The target is the DNA polymerase III epsilon subunit-like protein from Dongia, or possibly one domain of it.

Target sequence: MKMPDSKSHTYCFLDIEVDGPDPGRHSMLGFGCAAYDEDGREIGSFARNLLPLPGAGRSEKTMHFWATQPEAWAFINANQVEPASAMADFVAWTESLPAPRVLCCHPIIFDAFWLDWYLRRFVDQRVLQGPFDVASPFAGAGIDVGSYARAAAGLPPGSGYAHYPTGFTAGINHSHDPLDDARGHAVLFFNARRALSGLRRSGLAALFQGGFRNIS

Starting binder: MPDPNDPNDRVLSPEKVDALFKGAAAIMAHGKATGNPELIPAKLEEFFKAIEEAGDASPEEMEAFAQKVIAQ

Every structure and effect on binding described here comes from computational prediction, not from laboratory measurement.

## Step 1: Met28

The first substitution changes the binder's methionine 28 to arginine. Met28, in helix 1, rests against the target's Thr68. In the model, this renders the binder stickier toward the target, and the variant becomes the best design so far. Arg28 hydrogen-bonds to the backbone of target Ala67 and touches Pro70, probably adding a polar anchor that methionine cannot supply.

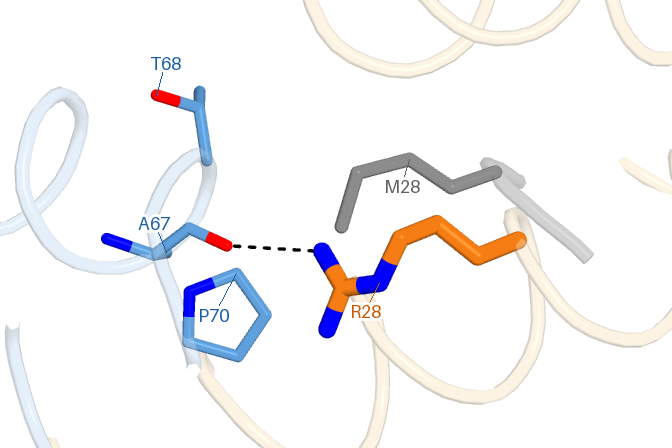
Methionine 28 (gray) to arginine (orange), with target Ala67, Thr68 and Pro70 in blue. In every panel, a dashed line is a polar contact in that particular model; the discussion ignores those that don't recur across predictions.

## Step 2: Phe48

In the binder's helix 2, phenylalanine 48 changes to tyrosine. Phe48 lies against target His64, Ala67 and Thr68. With tyrosine, predicted affinity falls sharply, so Phe48 stays. Tyr48 keeps those neighbors, but binder Ala24 loses contact with Ala67, suggesting that the added hydroxyl crowds the interface.

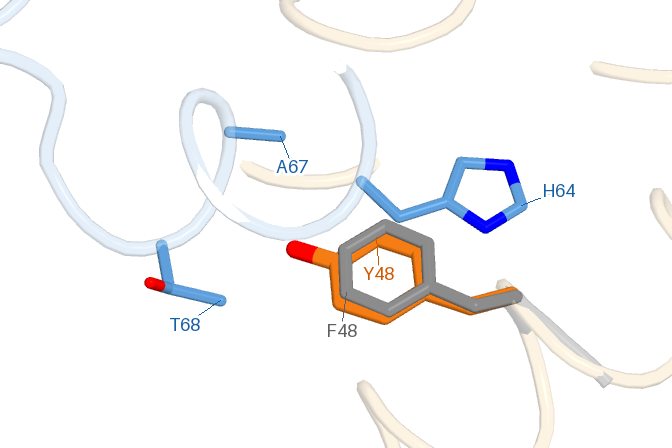
Phenylalanine 48 to tyrosine, with target His64, Ala67 and Thr68.

## Step 3: Leu20

Next comes leucine 20 to phenylalanine, in helix 1, where Leu20 touches target Met63, His64 and Ala67. The modelled interaction suffers badly, and leucine is retained. The variant cannot be placed on the target with confidence; the rigid ring may be too bulky here.

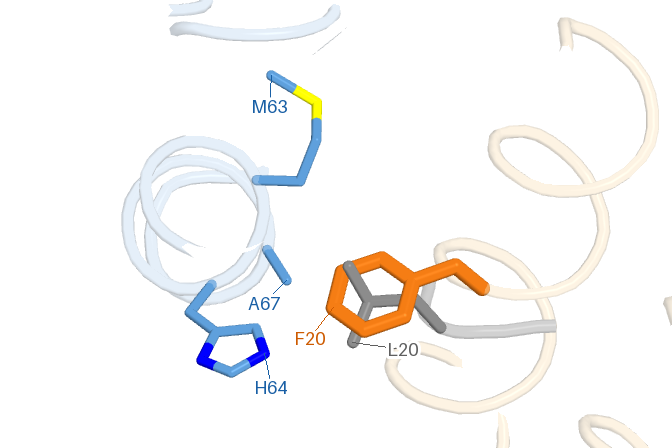
Leucine 20 to phenylalanine, with target Met63, His64 and Ala67.

## Step 4: Leu12

In the binder's N-terminal loop, leucine 12 changes to alanine. Leu12 shares a backbone hydrogen bond with target Arg58 and touches Glu60 and Met63. Alanine is predicted to make the binder less sticky and is dropped. Ala12 loses only Met63, which binder Val17 picks up, while binder Val11 leaves Arg58. The loop may settle less favorably.

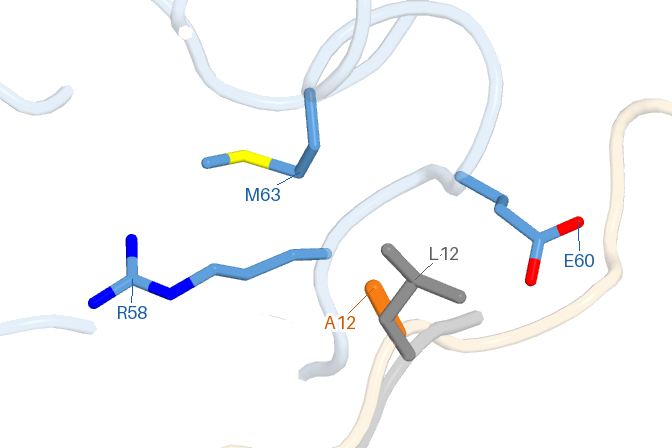
Leucine 12 to alanine, with target Arg58, Glu60 and Met63.

## Step 5: Leu12

The same leucine 12, beside target Arg58, Glu60 and Met63, now changes to aspartate. Computed affinity stays about where it was, and Leu12 remains. Asp12 has no lasting target contact, and the loop loses several backbone hydrogen bonds. The contacts do not explain why aspartate fares better than alanine.

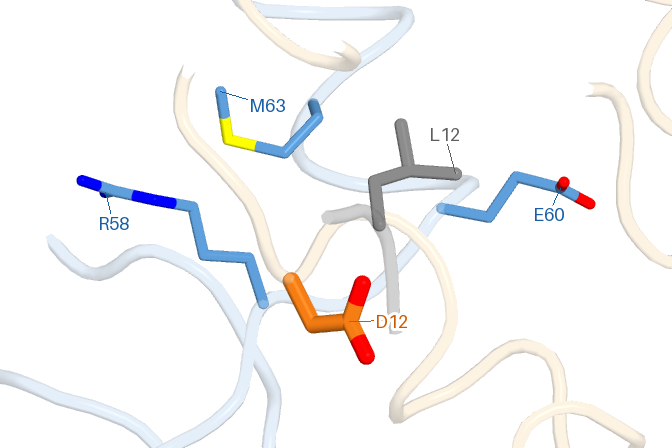
Leucine 12 to aspartate, with target Arg58, Glu60 and Met63.

## Step 6: Phe48

This step changes phenylalanine 48, which meets target His64, Ala67 and Thr68, to tryptophan. The predicted interaction suffers greatly, so the substitution is discarded. Trp48 touches the same residues, but binder Ile51 parts from target His64, and binder Pro7 loses its backbone bond to target Lys61. As with tyrosine, extra bulk seems to displace other contacts.

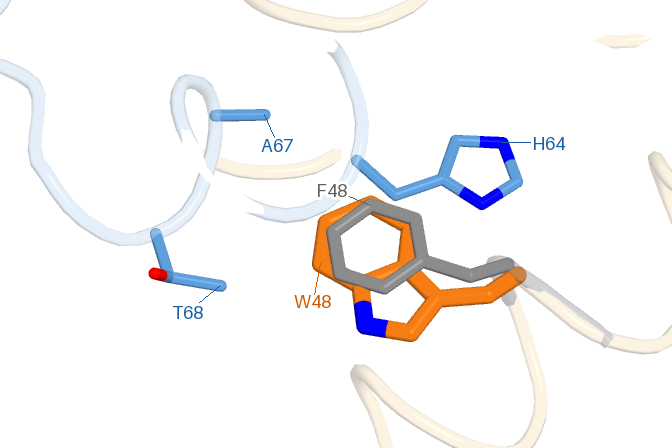
Phenylalanine 48 to tryptophan, with target His64, Ala67 and Thr68.

## Step 7: Arg10

In the loop, arginine 10 changes to tryptophan. Arg10 lies along target Glu60, forming a salt bridge and a backbone hydrogen bond. The modelled binder becomes less sticky, and Arg10 stays. Trp10 touches target Arg25 instead, and binder Pro7 and Asn8 lose contacts with target Lys61. Removing the charge pair probably unseats this stretch.

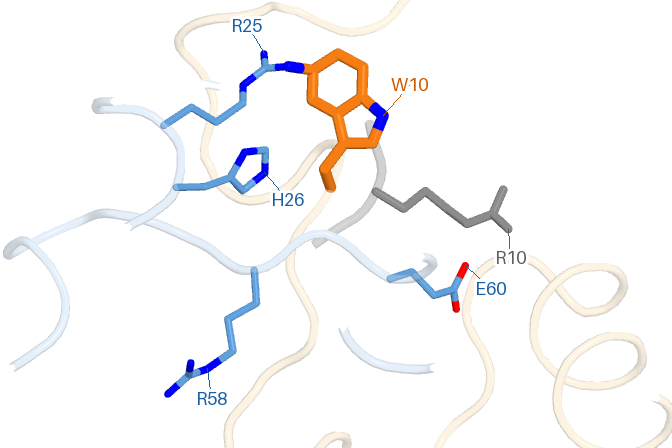
Arginine 10 to tryptophan, with target Arg25, His26, Arg58 and Glu60.

## Step 8: Phe48

Here phenylalanine 48 changes to leucine, removing the ring beside target His64, Ala67 and Thr68. Predicted affinity holds roughly level, and the best design so far is unchanged. Leu48 reaches only His64, and binder Glu52 loses its hydrogen bond to that histidine. The position apparently accepts a smaller hydrophobic residue more readily than a larger ring.

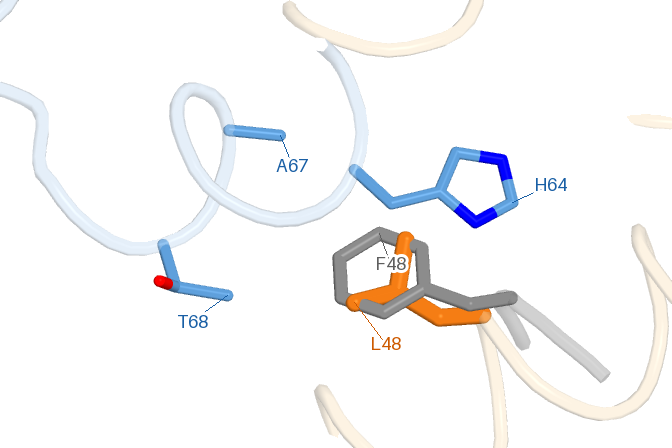
Phenylalanine 48 to leucine, with target His64, Ala67 and Thr68.

## Step 9: Asn8

The loop's asparagine 8 changes to isoleucine. Asn8 touches target Pro21 and Lys61, and its backbone hydrogen-bonds to Ser59. The computed interaction benefits, and Ile8 is carried forward. It keeps the same contacts, while binder Val11 loses target Arg58, so the contacts leave the gain unexplained. A nonpolar side chain may simply suit the proline ring better.

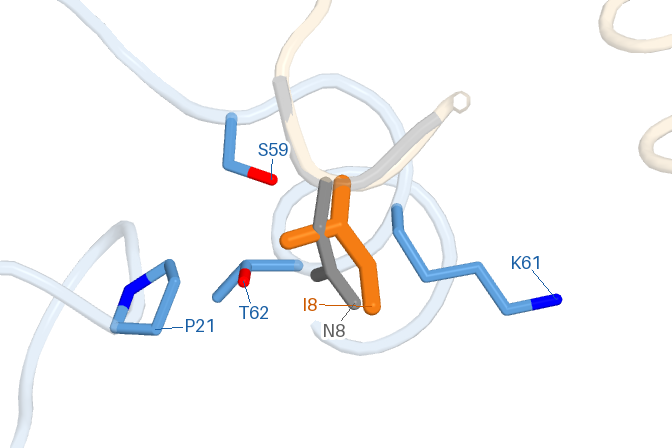
Asparagine 8 to isoleucine, with target Pro21, Ser59, Lys61 and Thr62.

## Step 10: Pro4, Val11, Val17 and Leu44

Four substitutions come together: proline 4 to serine and valine 11 to aspartate in the loop, valine 17 to isoleucine in helix 1, and leucine 44 to glutamine in helix 2. Pro4 has no stable partner, Val11 touches target Gly57, Val17 grazes target Arg58 and Met63, and Leu44 grazes target Thr68. Together they are predicted to make the binder stickier, and all four are kept.

Asp11 forms a salt bridge with target Arg25, hydrogen-bonds to His26 and touches Gly57 and Arg58. Ile17 settles against target Arg58 and Met63, while Ser4 and Gln44 remain peripheral. Binder Asp9 gains bonds to target Ser59 and Lys61 as binder Pro7 lets go of Glu60 and Lys61. Charge pairing and closer packing could both contribute, but this step cannot separate them.

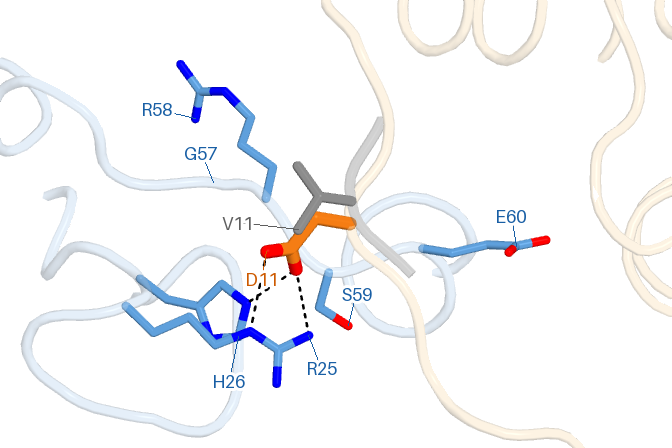
Valine 11 to aspartate, with target residues including Arg25, His26, Gly57 and Arg58.

## Step 11: Leu12

Now leucine 12 changes to lysine. In the best design so far, Leu12 bonds to the backbone of target Arg58 and touches Glu60. With lysine, expected affinity falls steeply, so leucine stays. Lys12 keeps both contacts and adds a salt bridge to Glu60, leaving no evident cause for the loss. A new charge pair does not guarantee a gain.

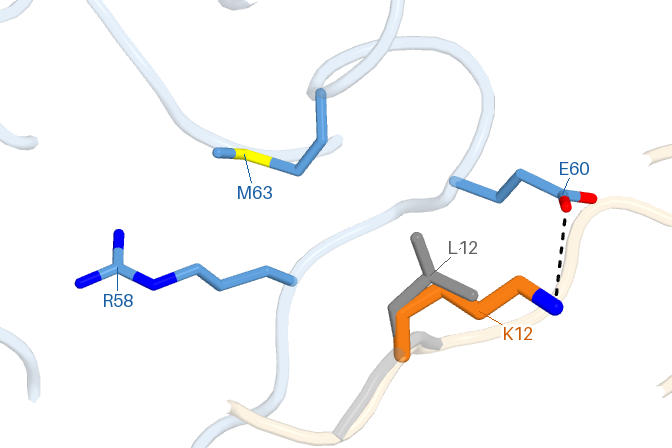
Leucine 12 to lysine, with target Arg58, Glu60 and Met63.

## Step 12: Asp11

This step changes aspartate 11, which engages target Arg25, His26, Gly57 and Arg58, to alanine. The modelled interaction suffers severely, and Asp11 is retained. Ala11 has no persistent contact, and binder Asp9 loses its hold on target Ser59 and Lys61. New contacts from binder Leu12 and Glu52 do not compensate. The carboxylate probably anchors the surrounding loop.

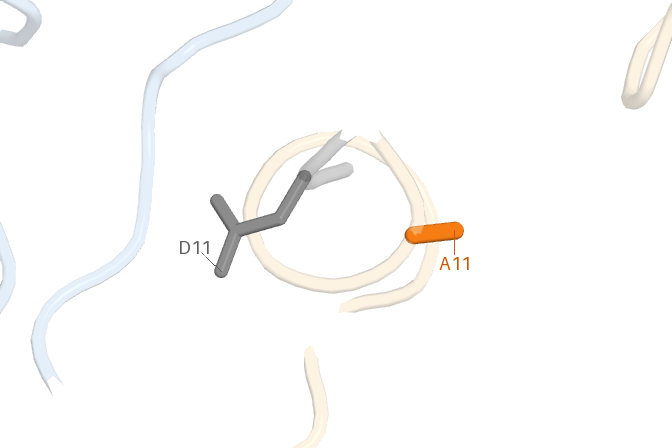
Aspartate 11 to alanine, with the previous binder overlaid on the new pose and no target residue near enough to draw.

## Step 13: Glu52

In helix 2, glutamate 52 changes to glutamine. Glu52 touches and hydrogen-bonds to target His64. The binder is predicted to be about as sticky as before, and Glu52 stays. Gln52 still touches His64 without the hydrogen bond, suggesting that neither bond nor charge contributes much.

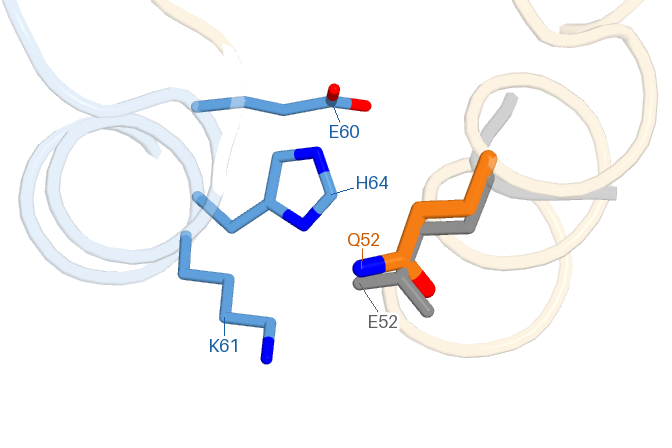
Glutamate 52 to glutamine, with target Glu60, Lys61 and His64.

## Step 14: Glu52

The same glutamate 52, partner of target His64, changes to leucine. Computed affinity is essentially unchanged, and the substitution is not adopted. Leu52 leans on target Glu60 and His64, so this position seems to accept charged, polar and nonpolar residues alike.

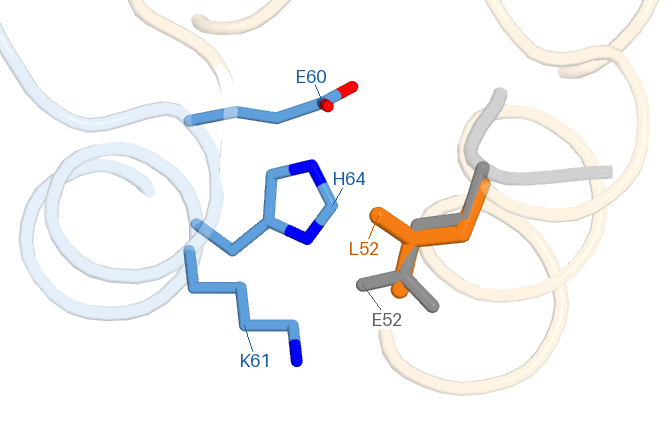
Glutamate 52 to leucine, with target Glu60, Lys61 and His64.

## Step 15: Arg10, Arg28, Phe48 and Ile51

This step combines arginine 10 to asparagine, arginine 28 to serine, phenylalanine 48 to serine and, also in helix 2, isoleucine 51 to histidine. Arg10 holds target Glu60; Arg28 meets target Ala67 and Pro70; Phe48 covers target His64, Ala67 and Thr68; and Ile51 brushes Glu60 and His64. The predicted interaction suffers heavily, and none is kept.

Asn10 retains only the backbone bond, Ser28 loses its contacts, and Ser48 reaches only His64. These losses probably outweigh the new hydrogen bond from His51 to Glu60, though no single substitution can be blamed.

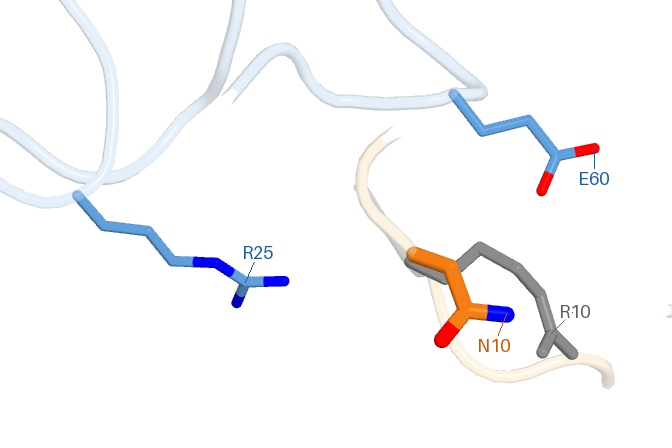
Arginine 10 to asparagine, with target Arg25 and Glu60.

## Step 16: Leu20

Next, leucine 20, lying against target Met63, His64 and Ala67, changes to isoleucine. The modelled binder is hardly more or less sticky, and Leu20 remains. Ile20 touches only His64, but matching leucine's size and hydrophobicity may let it fit where phenylalanine does not.

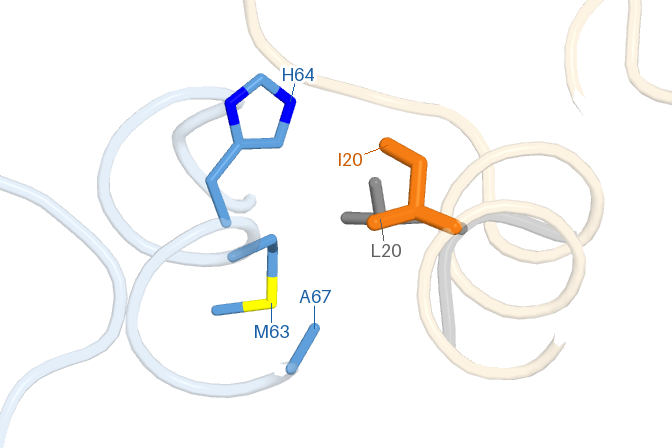
Leucine 20 to isoleucine, with target Met63, His64 and Ala67.

## Step 17: Leu20, Phe21, Ala24 and Phe48

The substitutions are leucine 20 to phenylalanine, phenylalanine 21 to leucine, alanine 24 to aspartate and phenylalanine 48 to aspartate. Between them, these helical residues cover target Met63, His64, Trp66, Ala67, Thr68 and Trp73. Predicted affinity falls a long way, and all four are discarded. The binder moves to another surface, where both aspartates pair with target Arg194. Reshaping and charging its hydrophobic face probably spoils the original fit, though individual effects are unknown.

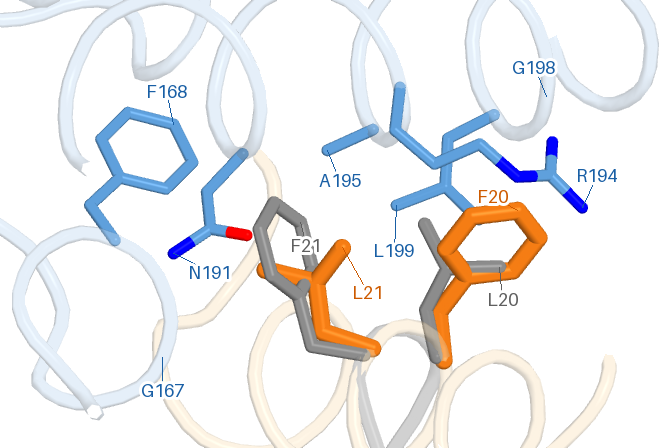
Phenylalanine 21 to leucine and leucine 20 to phenylalanine, with the previous binder overlaid on the new pose near target Phe168, Arg194 and Ala195.

## Step 18: Ile17

In helix 1, isoleucine 17, which touches target Arg58 and Met63, changes to glutamine. The computed interaction suffers, so Ile17 stays. Gln17 keeps Met63 but loses Arg58; a polar amide likely suits the nonpolar parts of these side chains less well.

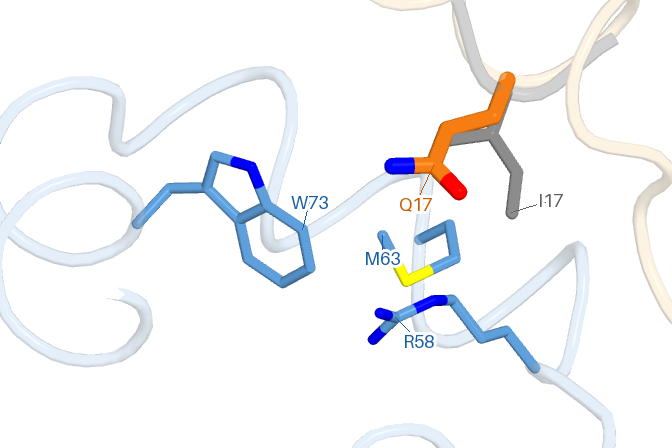
Isoleucine 17 to glutamine, with target Arg58, Met63 and Trp73.

## What the predictions favor

The best design overall comes from step 10 and is predicted to bind far better than the start. It carries Ser4, Ile8, Asp11, Ile17, Arg28 and Gln44.

Final binder: MPDSNDPIDRDLSPEKIDALFKGAAAIRAHGKATGNPELIPAKQEEFFKAIEEAGDASPEEMEAFAQKVIAQ

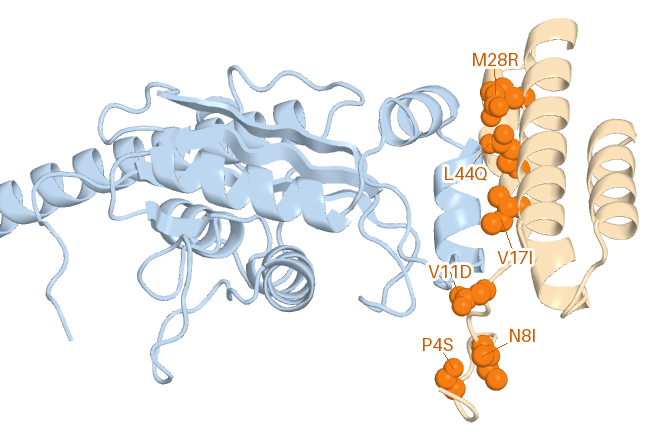
The final complex, with the target pale blue, the binder pale orange and the substituted side chains as orange spheres.

The predictions favor a binder loop with two charged anchors: Arg10 against target Glu60, and Asp11 against target Arg25 and His26. Binder Asp9 and the Leu12 backbone add hydrogen bonds. Isoleucine is preferred to asparagine at position 8, although it is not among the final contacts.

Against the target's helical patch from Met63 to Trp73, they favor a hydrophobic binder face of Ile17, Leu20, Phe21, Ala24 and Phe48, with Arg28 reaching the backbone of target Ala67. Phe21 and Ala24 are never varied alone, so their preferences are less certain. Isoleucine at 20, leucine at 48, and glutamine or leucine at 52 are tolerated.

They disfavor greater bulk at 20 or 48, glutamine at 17, lysine or alanine at 12, removal of either loop anchor and, probably, acidic residues within the hydrophobic face.